Nanobody variants against a Prochlorococcus DUF732 protein

The target is a DUF732 domain-containing protein from Prochlorococcus.

Target sequence: MKSFLFLLFLFSNSLYPVFSQSNLLESVKKNPNEARNICNKFREFNSKGISASSDKAIEYISKRNKLTPVNAEIFSIYVIGLHCPDII

Starting nanobody sequence: EVQLVESGGGVVQPGGSLRLSCAASGFSLRDLSQYWYRQAAGIERELIASIGRLGAVIYVDSVKGRFTISRDNSENTMYLQMNSLRAEDTGLYYCATLPKLGSIYFSVWGQGTLVTVSS

Predicted starting complex, target first:
Amino acid sequence: MKSFLFLLFLFSNSLYPVFSQSNLLESVKKNPNEARNICNKFREFNSKGISASSDKAIEYISKRNKLTPVNAEIFSIYVIGLHCPDII
Amino acid sequence: EVQLVESGGGVVQPGGSLRLSCAASGFSLRDLSQYWYRQAAGIERELIASIGRLGAVIYVDSVKGRFTISRDNSENTMYLQMNSLRAEDTGLYYCATLPKLGSIYFSVWGQGTLVTVSS
Repeated sequence: MKSFLFLLFLFSNSLYPVFSQSNLLESVKKNPNEARNICNKFREFNSKGISASSDKAIEYISKRNKLTPVNAEIFSIYVIGLHCPDII
Repeated sequence: EVQLVESGGGVVQPGGSLRLSCAASGFSLRDLSQYWYRQAAGIERELIASIGRLGAVIYVDSVKGRFTISRDNSENTMYLQMNSLRAEDTGLYYCATLPKLGSIYFSVWGQGTLVTVSS
């Protein structure tokens, strides 16, 4: 049942970003130590010439947080925007 | 010669609309994530909206439903359409992009454009 519903959610992409954004924002707010650690990883990437918007950075977040690439991008934007705008 | 230039700020009455532009030169916006921040007097710069390299669009709750972010890659310009403006939307609006190469010295921020919502 959950697997079938999960596939249906993939086909209804118009609703996907709104639902995922709400959950992702709450996750960032509930886990400030995690957000700080991710900010430090982004600073490490920057020191090596790797942008937080790069494929490598998105893949890192995707694997770390078990997120699709689009959701990893959304998550990273929330982390940067709320906890480390200095890396911009 | 990397640059972002905001435009479109001005004075508007409550309930009015403005469209901000953020034109990029020296690099392509499509490869990067872009941000709109707002700074009101006596307050830290706050995230308003963002558009990601992969197309993610994000709004903070205070502007959701009223503001629309978009990007036109052929014009290398990002936009913020602001509708139903309120006095609390008054502030200096900055566009910014994550750097193409992760470097502390190559942050790209615009100069800001002032939005004043008053009677």

All structures and binding outcomes here are computed predictions, and none has been measured.

Trial 1. What does Ser103Tyr, in the binder's CDR3 loop, do to binding? Prediction: the variant ranks about level with the start, which remains the running best. Ser103 has no steady contact with the target, and the much larger tyrosine only grazes target Asn46. Elsewhere, binder Tyr37 gains contact with target Gly81 and the backbone of binder Tyr59 hydrogen-bonds to target Gln21, with no net benefit.

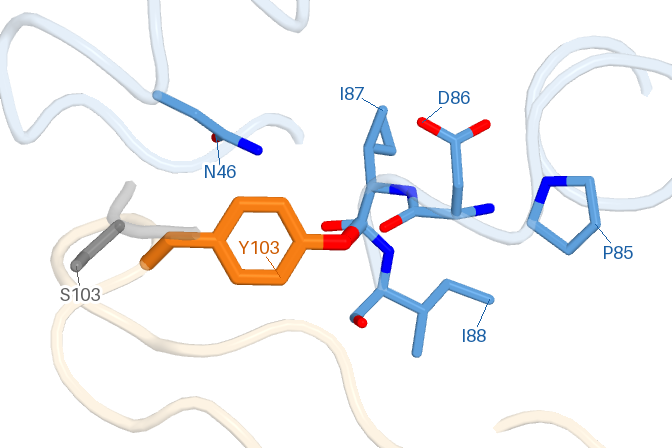
Ser103Tyr is shown with target Asn46 and Pro85 to Ile88, the old side chain in gray, the new one in orange and target residues in blue. Throughout, dashed lines are the polar contacts of just the one model drawn; a bond that most other predictions lack is treated as absent in the text.

Trial 2. How does Ala56His in CDR2 fare? Prediction: binding is essentially unchanged, and the swap is not kept. Ala56 lies against target Ile74 and hydrogen-bonds through its backbone to target Glu73. Histidine rests on target Val70 instead, while neighbouring binder Leu54 loses its contacts with target Ile58 and Glu73. The contacts do not explain why these losses cost so little.

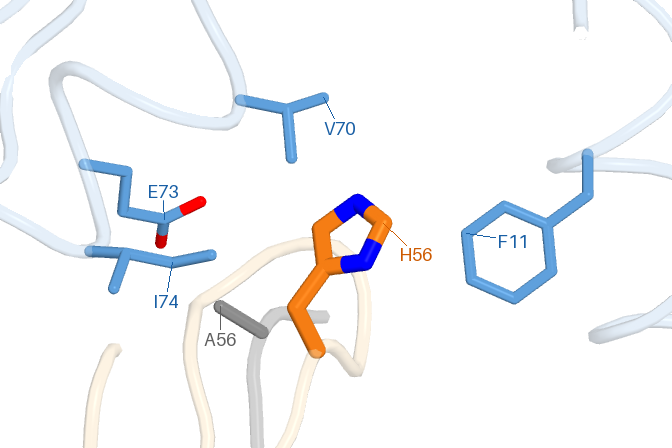
Ala56His is shown with target Phe11, Val70, Glu73 and Ile74.

Trial 3. What follows from pairing Arg53Lys with Ile58Leu in CDR2? Prediction: the rank is about the same, so the running best stands. Lysine keeps arginine's hydrogen bonds to target Ser53 and Glu73 but lacks its salt bridge to target Asp55. Leucine covers target Ile74, Ile77 and Tyr78 as isoleucine does, and also reaches Gln21. Binder Leu54 loses contact with target Ile58. Both swaps preserve chemical character, which may be why the pair is tolerated.

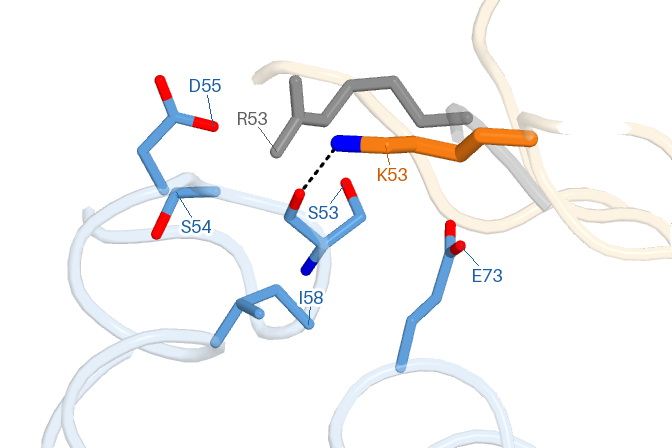
Arg53Lys is shown with target Ser53, Asp55 and Glu73.

Trial 4. What happens with Tyr35Glu in CDR1 and Gly102Arg in CDR3? Prediction: the pair ranks far lower and is dropped. In the running best, Tyr35 sits against target Ile77 and Ile88, and Gly102 shares a backbone hydrogen bond with target Gly49. The variant cannot be placed reliably on the target, so its contacts are unknown. A charge beside two isoleucines is plausibly costly, but either swap could be responsible.

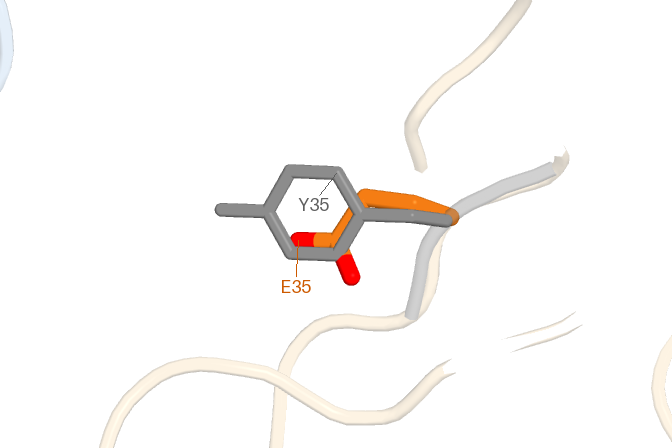
Tyr35Glu is shown with the old binder laid onto the new pose and no target residue close enough to draw.

Trial 5. How does Arg53Leu in CDR2 compare? Prediction: it is expected to weaken binding, and arginine stays. Arg53 forms a salt bridge with target Asp55, hydrogen-bonds to the backbone of target Ser53 and uses its own backbone to bond to target Glu73. No dependable binding geometry emerges with leucine. Its side chain offers neither charge nor hydrogen bonds, which probably suits this polar, acidic patch poorly.

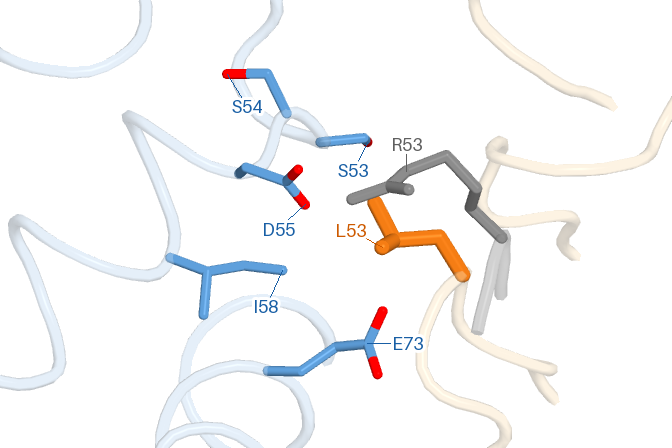
Arg53Leu is shown with target Ser53, Asp55 and Glu73.

Trial 6. What is the effect of Tyr35Val in CDR1? Prediction: the variant ranks lower and is set aside. Tyrosine spans target Ile77 and Ile88, whereas the valine variant's placement is too uncertain to read. Valine is hydrophobic but short, so the result suggests that this position needs the reach or broad face of the ring.

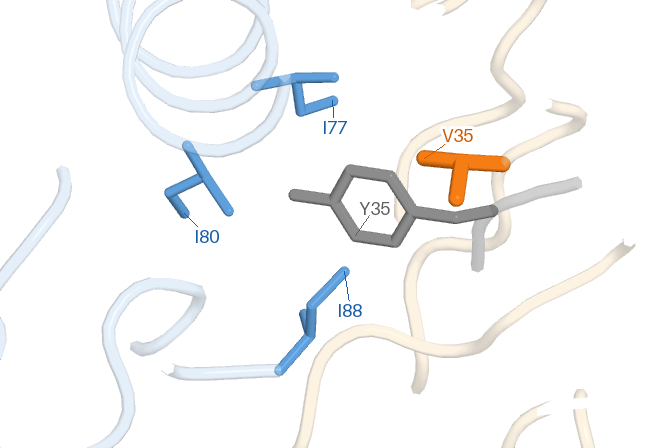
Tyr35Val is shown with target Ile77, Ile80 and Ile88.

Trial 7. What do Gly52Lys in CDR2 and Ser103Glu in CDR3 do together? Prediction: they are expected to impair binding severely, and neither is kept. Gly52 just brushes target Glu73 and Ile77, while Ser103 has no lasting contact. The new complex cannot be modelled with confidence. A long lysine may not fit where glycine approaches the target helix, although its effect cannot be separated from the glutamate's.

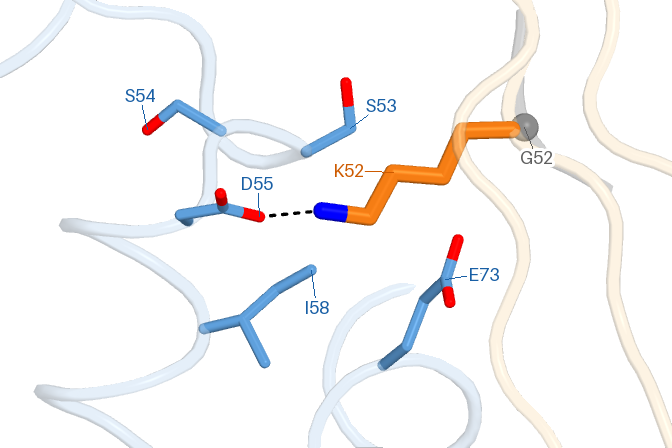
Gly52Lys is shown with target Ser53, Asp55 and Glu73, the old binder laid onto the new pose.

Trial 8. Where do Pro99Leu and Ser103Asp, both in CDR3, leave the design? Prediction: it ranks far lower, so the start is still the running best. The backbone of Pro99 hydrogen-bonds to target Ser51 and Ser103 has no steady partner, while the variant gives no trustworthy contacts. Losing proline's rigidity might loosen the loop. The acid at 103 might also matter, as in trial 7, but neither trial isolates it.

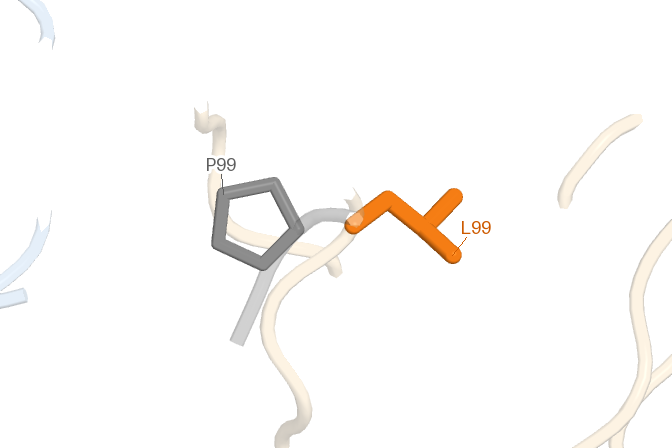
Pro99Leu is shown with the old binder laid onto the new pose and no target residue near enough to draw.

Trial 9. What comes of Leu32Ser in CDR1 with Tyr105Ser in CDR3? Prediction: the pair is expected to improve binding and becomes the running best. Leu32 only skims target Ser53, Tyr105 has no steady contact, and neither serine acquires one. Direct contacts therefore do not explain the gain. Smaller side chains may let the loops settle more easily, but neither swap can be credited alone.

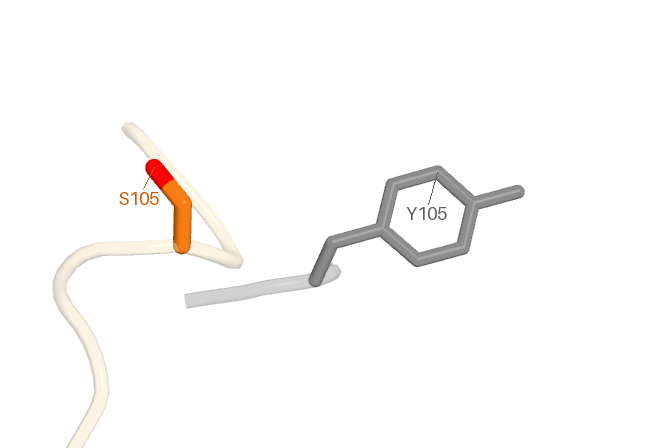
Tyr105Ser is shown with the old binder laid onto the new pose and no target residue within drawing range.

Trial 10. How does the design respond to Leu98Arg in CDR3? Prediction: it ranks higher, and Arg98 is carried forward. Leucine lies against target Ala52 and Ser53, with a backbone hydrogen bond to the latter. Arginine instead runs along target Asn46, Ser51 and Ile88 and hydrogen-bonds to the Ile88 backbone. Binder Pro99 loses its bond to target Ser51. A long side chain with a hydrogen-donating tip seems to repay that loss by combining packing with polar contact.

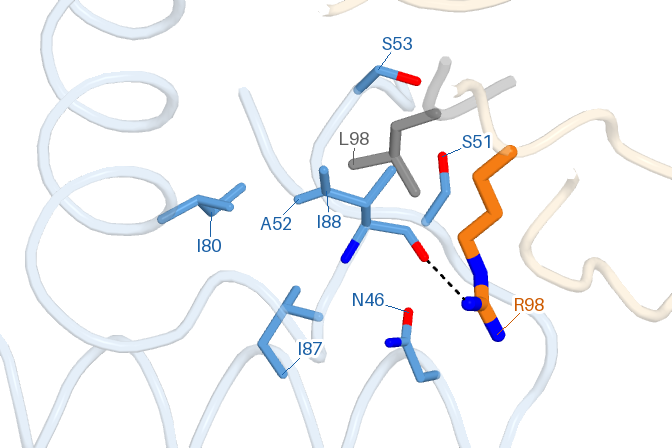
Leu98Arg is shown with target Asn46, Ser51, Ala52, Ser53 and Ile88.

Trial 11. What does Gly55Val do in CDR2? Prediction: it is expected to weaken binding greatly, so glycine stays. Gly55 makes only light contact with target Glu73, but it lies in the stretch of binder backbone that hydrogen-bonds to that residue. The valine variant has no reliable placement. Glycine allows backbone angles that branched side chains resist, so valine may distort the turn or simply crowd it.

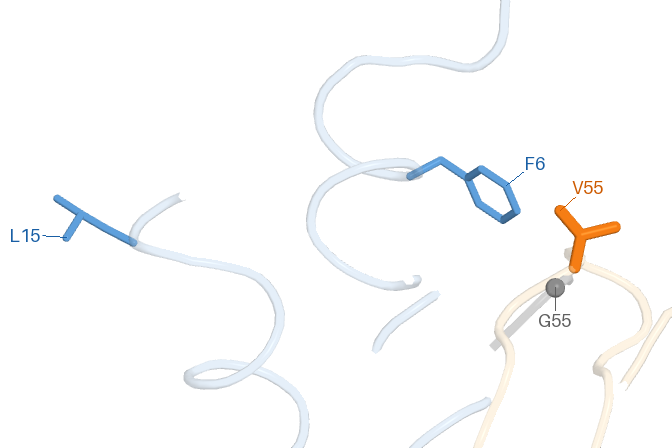
Gly55Val is shown with target Phe6 and Leu15.

Trial 12. How does Tyr35Leu in CDR1 fare? Prediction: it ranks far lower than the running best and is discarded. Tyrosine touches both target Ile77 and Ile88, while leucine keeps only Ile88. Binder Tyr37 also loses its packing against target Ile88, as does binder Ala56 against target Glu73. Together with the valine result, this suggests that an aliphatic side chain cannot fill the space as the tyrosine ring does.

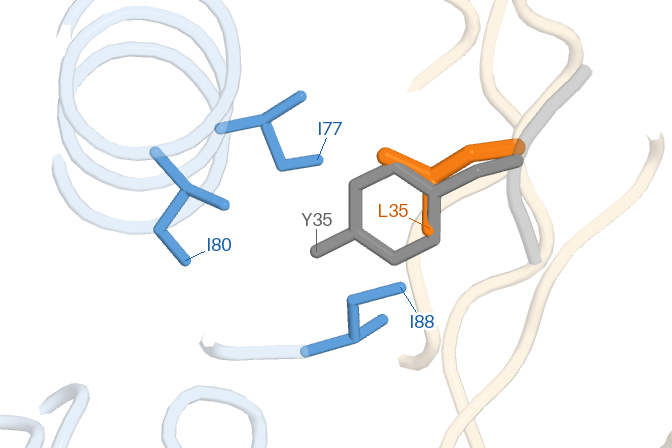
Tyr35Leu is shown with target Ile77, Ile80 and Ile88.

Trial 13. What follows from Ser103Gly and Ser105Tyr in CDR3? Prediction: the pair is expected to impair binding, and both serines remain. Each serine grazes target Gly49, and Ser105 also grazes target Ser51. Glycine makes no steady contact, while the restored tyrosine leans on target Ser51. Binder Lys64 gains a hydrogen bond to target Ser22, but binder Arg98 stops packing against target Asn46. Bulk at 105 may disturb the loop, which would fit trial 9, though added flexibility at 103 could contribute.

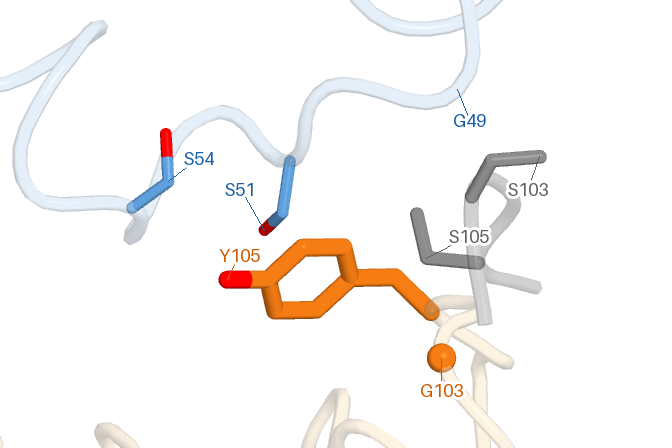
Ser105Tyr and Ser103Gly are shown with target Gly49, Ser51 and Ser54.

Trial 14. What happens with Ile58Val in CDR2 and Ile104Val in CDR3? Prediction: the variant ranks higher and becomes the running best. Though smaller, Val58 keeps the hydrophobic contacts with target Ile74, Ile77 and Tyr78. Position 104 goes from no steady contact to a light touch on target Gly49, and binder Ser105 gains a hydrogen bond to that glycine's backbone. Closer seating of CDR3 may explain the gain, but the swaps are not tested separately.

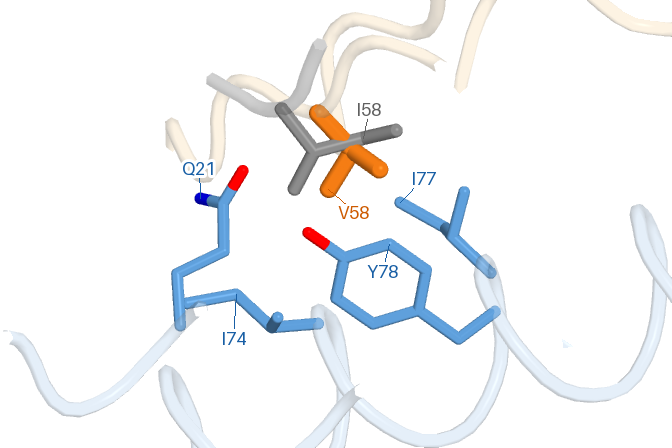
Ile58Val is shown with target Gln21, Ile74, Ile77 and Tyr78.

Trial 15. What is the effect of Val104Leu in CDR3? Prediction: the swap is expected to strengthen binding and joins the running best. Valine scarcely reaches target Gly49, whereas leucine rests against it. Glycine leaves the target's backbone exposed, and leucine, branching one carbon farther out than valine or isoleucine, may be better shaped to cover it.

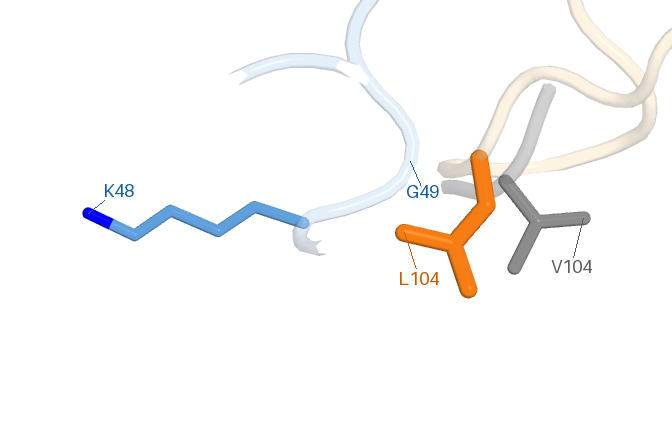
Val104Leu is shown with target Lys48 and Gly49.

Trial 16. What does Arg98Leu do in this version of CDR3? Prediction: the design ranks far lower, and Arg98 is retained. Arginine here hydrogen-bonds to both the side chain and backbone of target Asn46 and lies against Asn46, Ser51 and Ile88. Leucine returns to target Ala52 and Ser53. Binder Leu104 loses its packing on target Gly49, binder Ser105 its backbone bond to that glycine, and binder Tyr37 its bond to target Pro85. New contacts from binder Tyr37 and Tyr59 do not compensate, suggesting that arginine helps hold the whole loop in place.

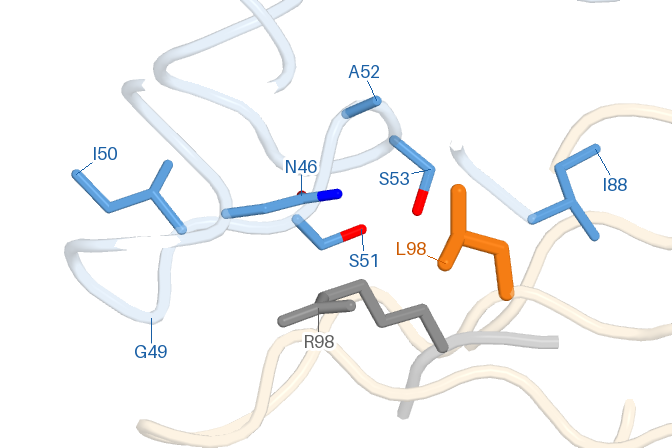
Arg98Leu is shown with target Asn46, Gly49, Ser51, Ala52, Ser53 and Ile88.

Trial 17. How do Ser33Ile in CDR1 and Gly52Ala in CDR2 fare together? Prediction: they are expected to weaken binding and are not kept. Both original residues touch the target only lightly. Ile33 presses against target Ser53, Glu73 and Ile77, Ala52 meets target Glu73, and the binder shifts. Binder Arg53 gains a salt bridge to target Glu73, and binder Tyr37 trades its hydrogen bond for extra packing, but binder Leu54 leaves target Ile58 and Pro69. The added bulk may push the binder out of a better fit.

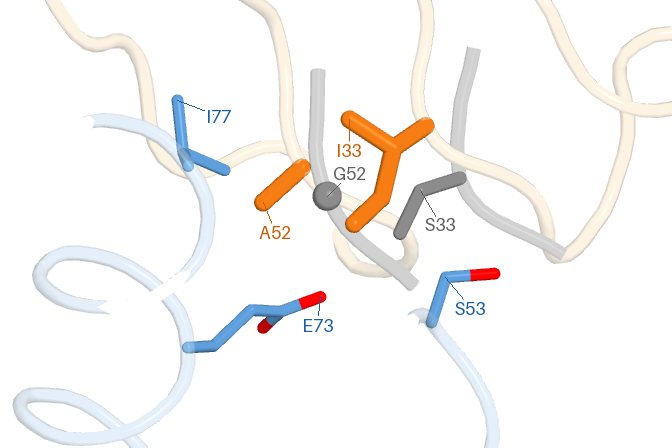
Ser33Ile and Gly52Ala are shown with target Ser53, Glu73 and Ile77.

Trial 18. What comes of Ser33Thr in CDR1 with Arg53Ser in CDR2? Prediction: the pair ranks lower, leaving the running best unchanged. Thr33 gains packing against target Ile77. The binder's new serine keeps the hydrogen bonds to target Ser53 and Glu73 and adds a side-chain bond to Glu73, but the salt bridge to target Asp55 disappears. Contacts rearrange around binder Tyr35 and Tyr37, while binder Gly55 and Arg98 lose bonds to target Glu73 and the Asn46 backbone, respectively. Lost positive charge is a plausible cause, consistent with the lysine and leucine variants, though Thr33 may contribute.

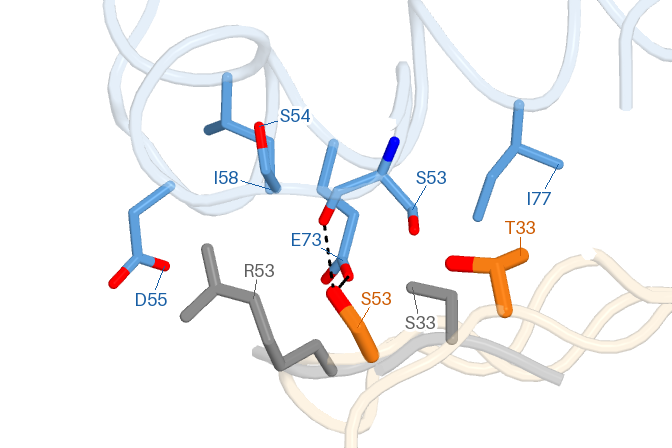
Arg53Ser and Ser33Thr are shown with target Ser53, Asp55, Glu73 and Ile77.

Trial 19. What do Leu54Val in CDR2 and Leu104Val in CDR3 do together? Prediction: they are expected to impair binding sharply, so both leucines stay. Leu54 nestles against target Ile58, Pro69 and Glu73, with a backbone bond to Glu73, and Leu104 covers target Gly49. The variant's position on the target is uncertain. Valine may be too short at both sites. Trial 15 supports this at 104, but the share due to position 54 is unknown.

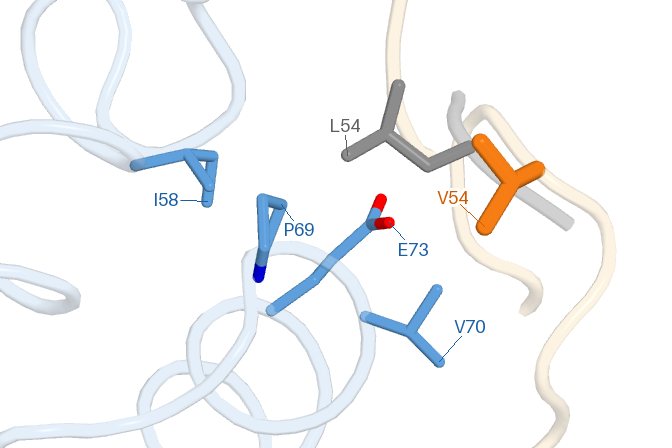
Leu54Val is shown with target Ile58, Pro69, Val70 and Glu73.

The overall best is the design from trial 15, which differs from the start by Leu32Ser, Ile58Val, Leu98Arg, Ile104Leu and Tyr105Ser. It ranks far higher than the start, and its interface is predicted with confidence.

Final nanobody sequence: EVQLVESGGGVVQPGGSLRLSCAASGFSLRDSSQYWYRQAAGIERELIASIGRLGAVVYVDSVKGRFTISRDNSENTMYLQMNSLRAEDTGLYYCATRPKLGSLSFSVWGQGTLVTVSS

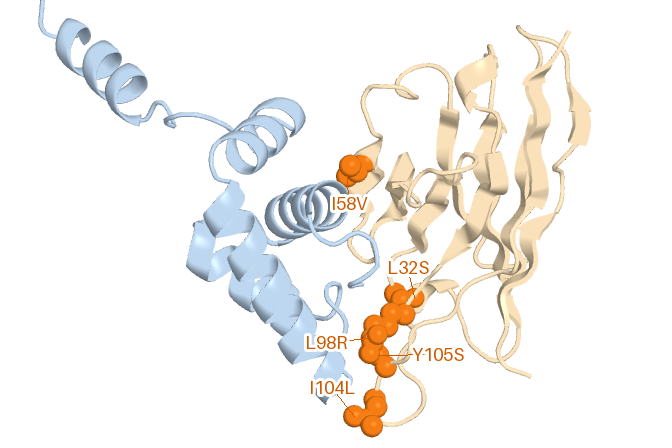
The whole final complex is shown with the target in pale blue, the binder in pale orange and the side chains that differ from the start as orange spheres.

Against this target, the predictions favor a CDR2 whose backbone, from 53 to 56, hydrogen-bonds to target Glu73. Binder position 53 does best with a long, positive side chain near target Asp55, either arginine or apparently lysine. Hydrophobic residues lie alongside, with binder Leu54 on target Ile58 and Pro69, and an aliphatic residue such as valine at binder 58 on target Ile74, Ile77 and Tyr78.

In CDR3 they favor Arg98 reaching target Asn46, Leu104 covering target Gly49, and probably a small serine at 105 bonding to the backbone of target Gly49 and Ser51. Near the target's C terminus, binder Tyr35 meets target Ile88, while framework Tyr37, Arg45 and Leu47 engage target Pro85, Asp86 and Gly81, respectively.

The predictions argue against aliphatic replacements for binder Tyr35, leucine at 53 or 98, and valine in place of Gly55. With less certainty, because the swaps come in pairs, they also disfavor extra bulk at 33 and 52, a shorter side chain at 54 and an acid at 103. Added contact alone does not earn a higher rank, so a swap is best judged by what it does to the whole interface.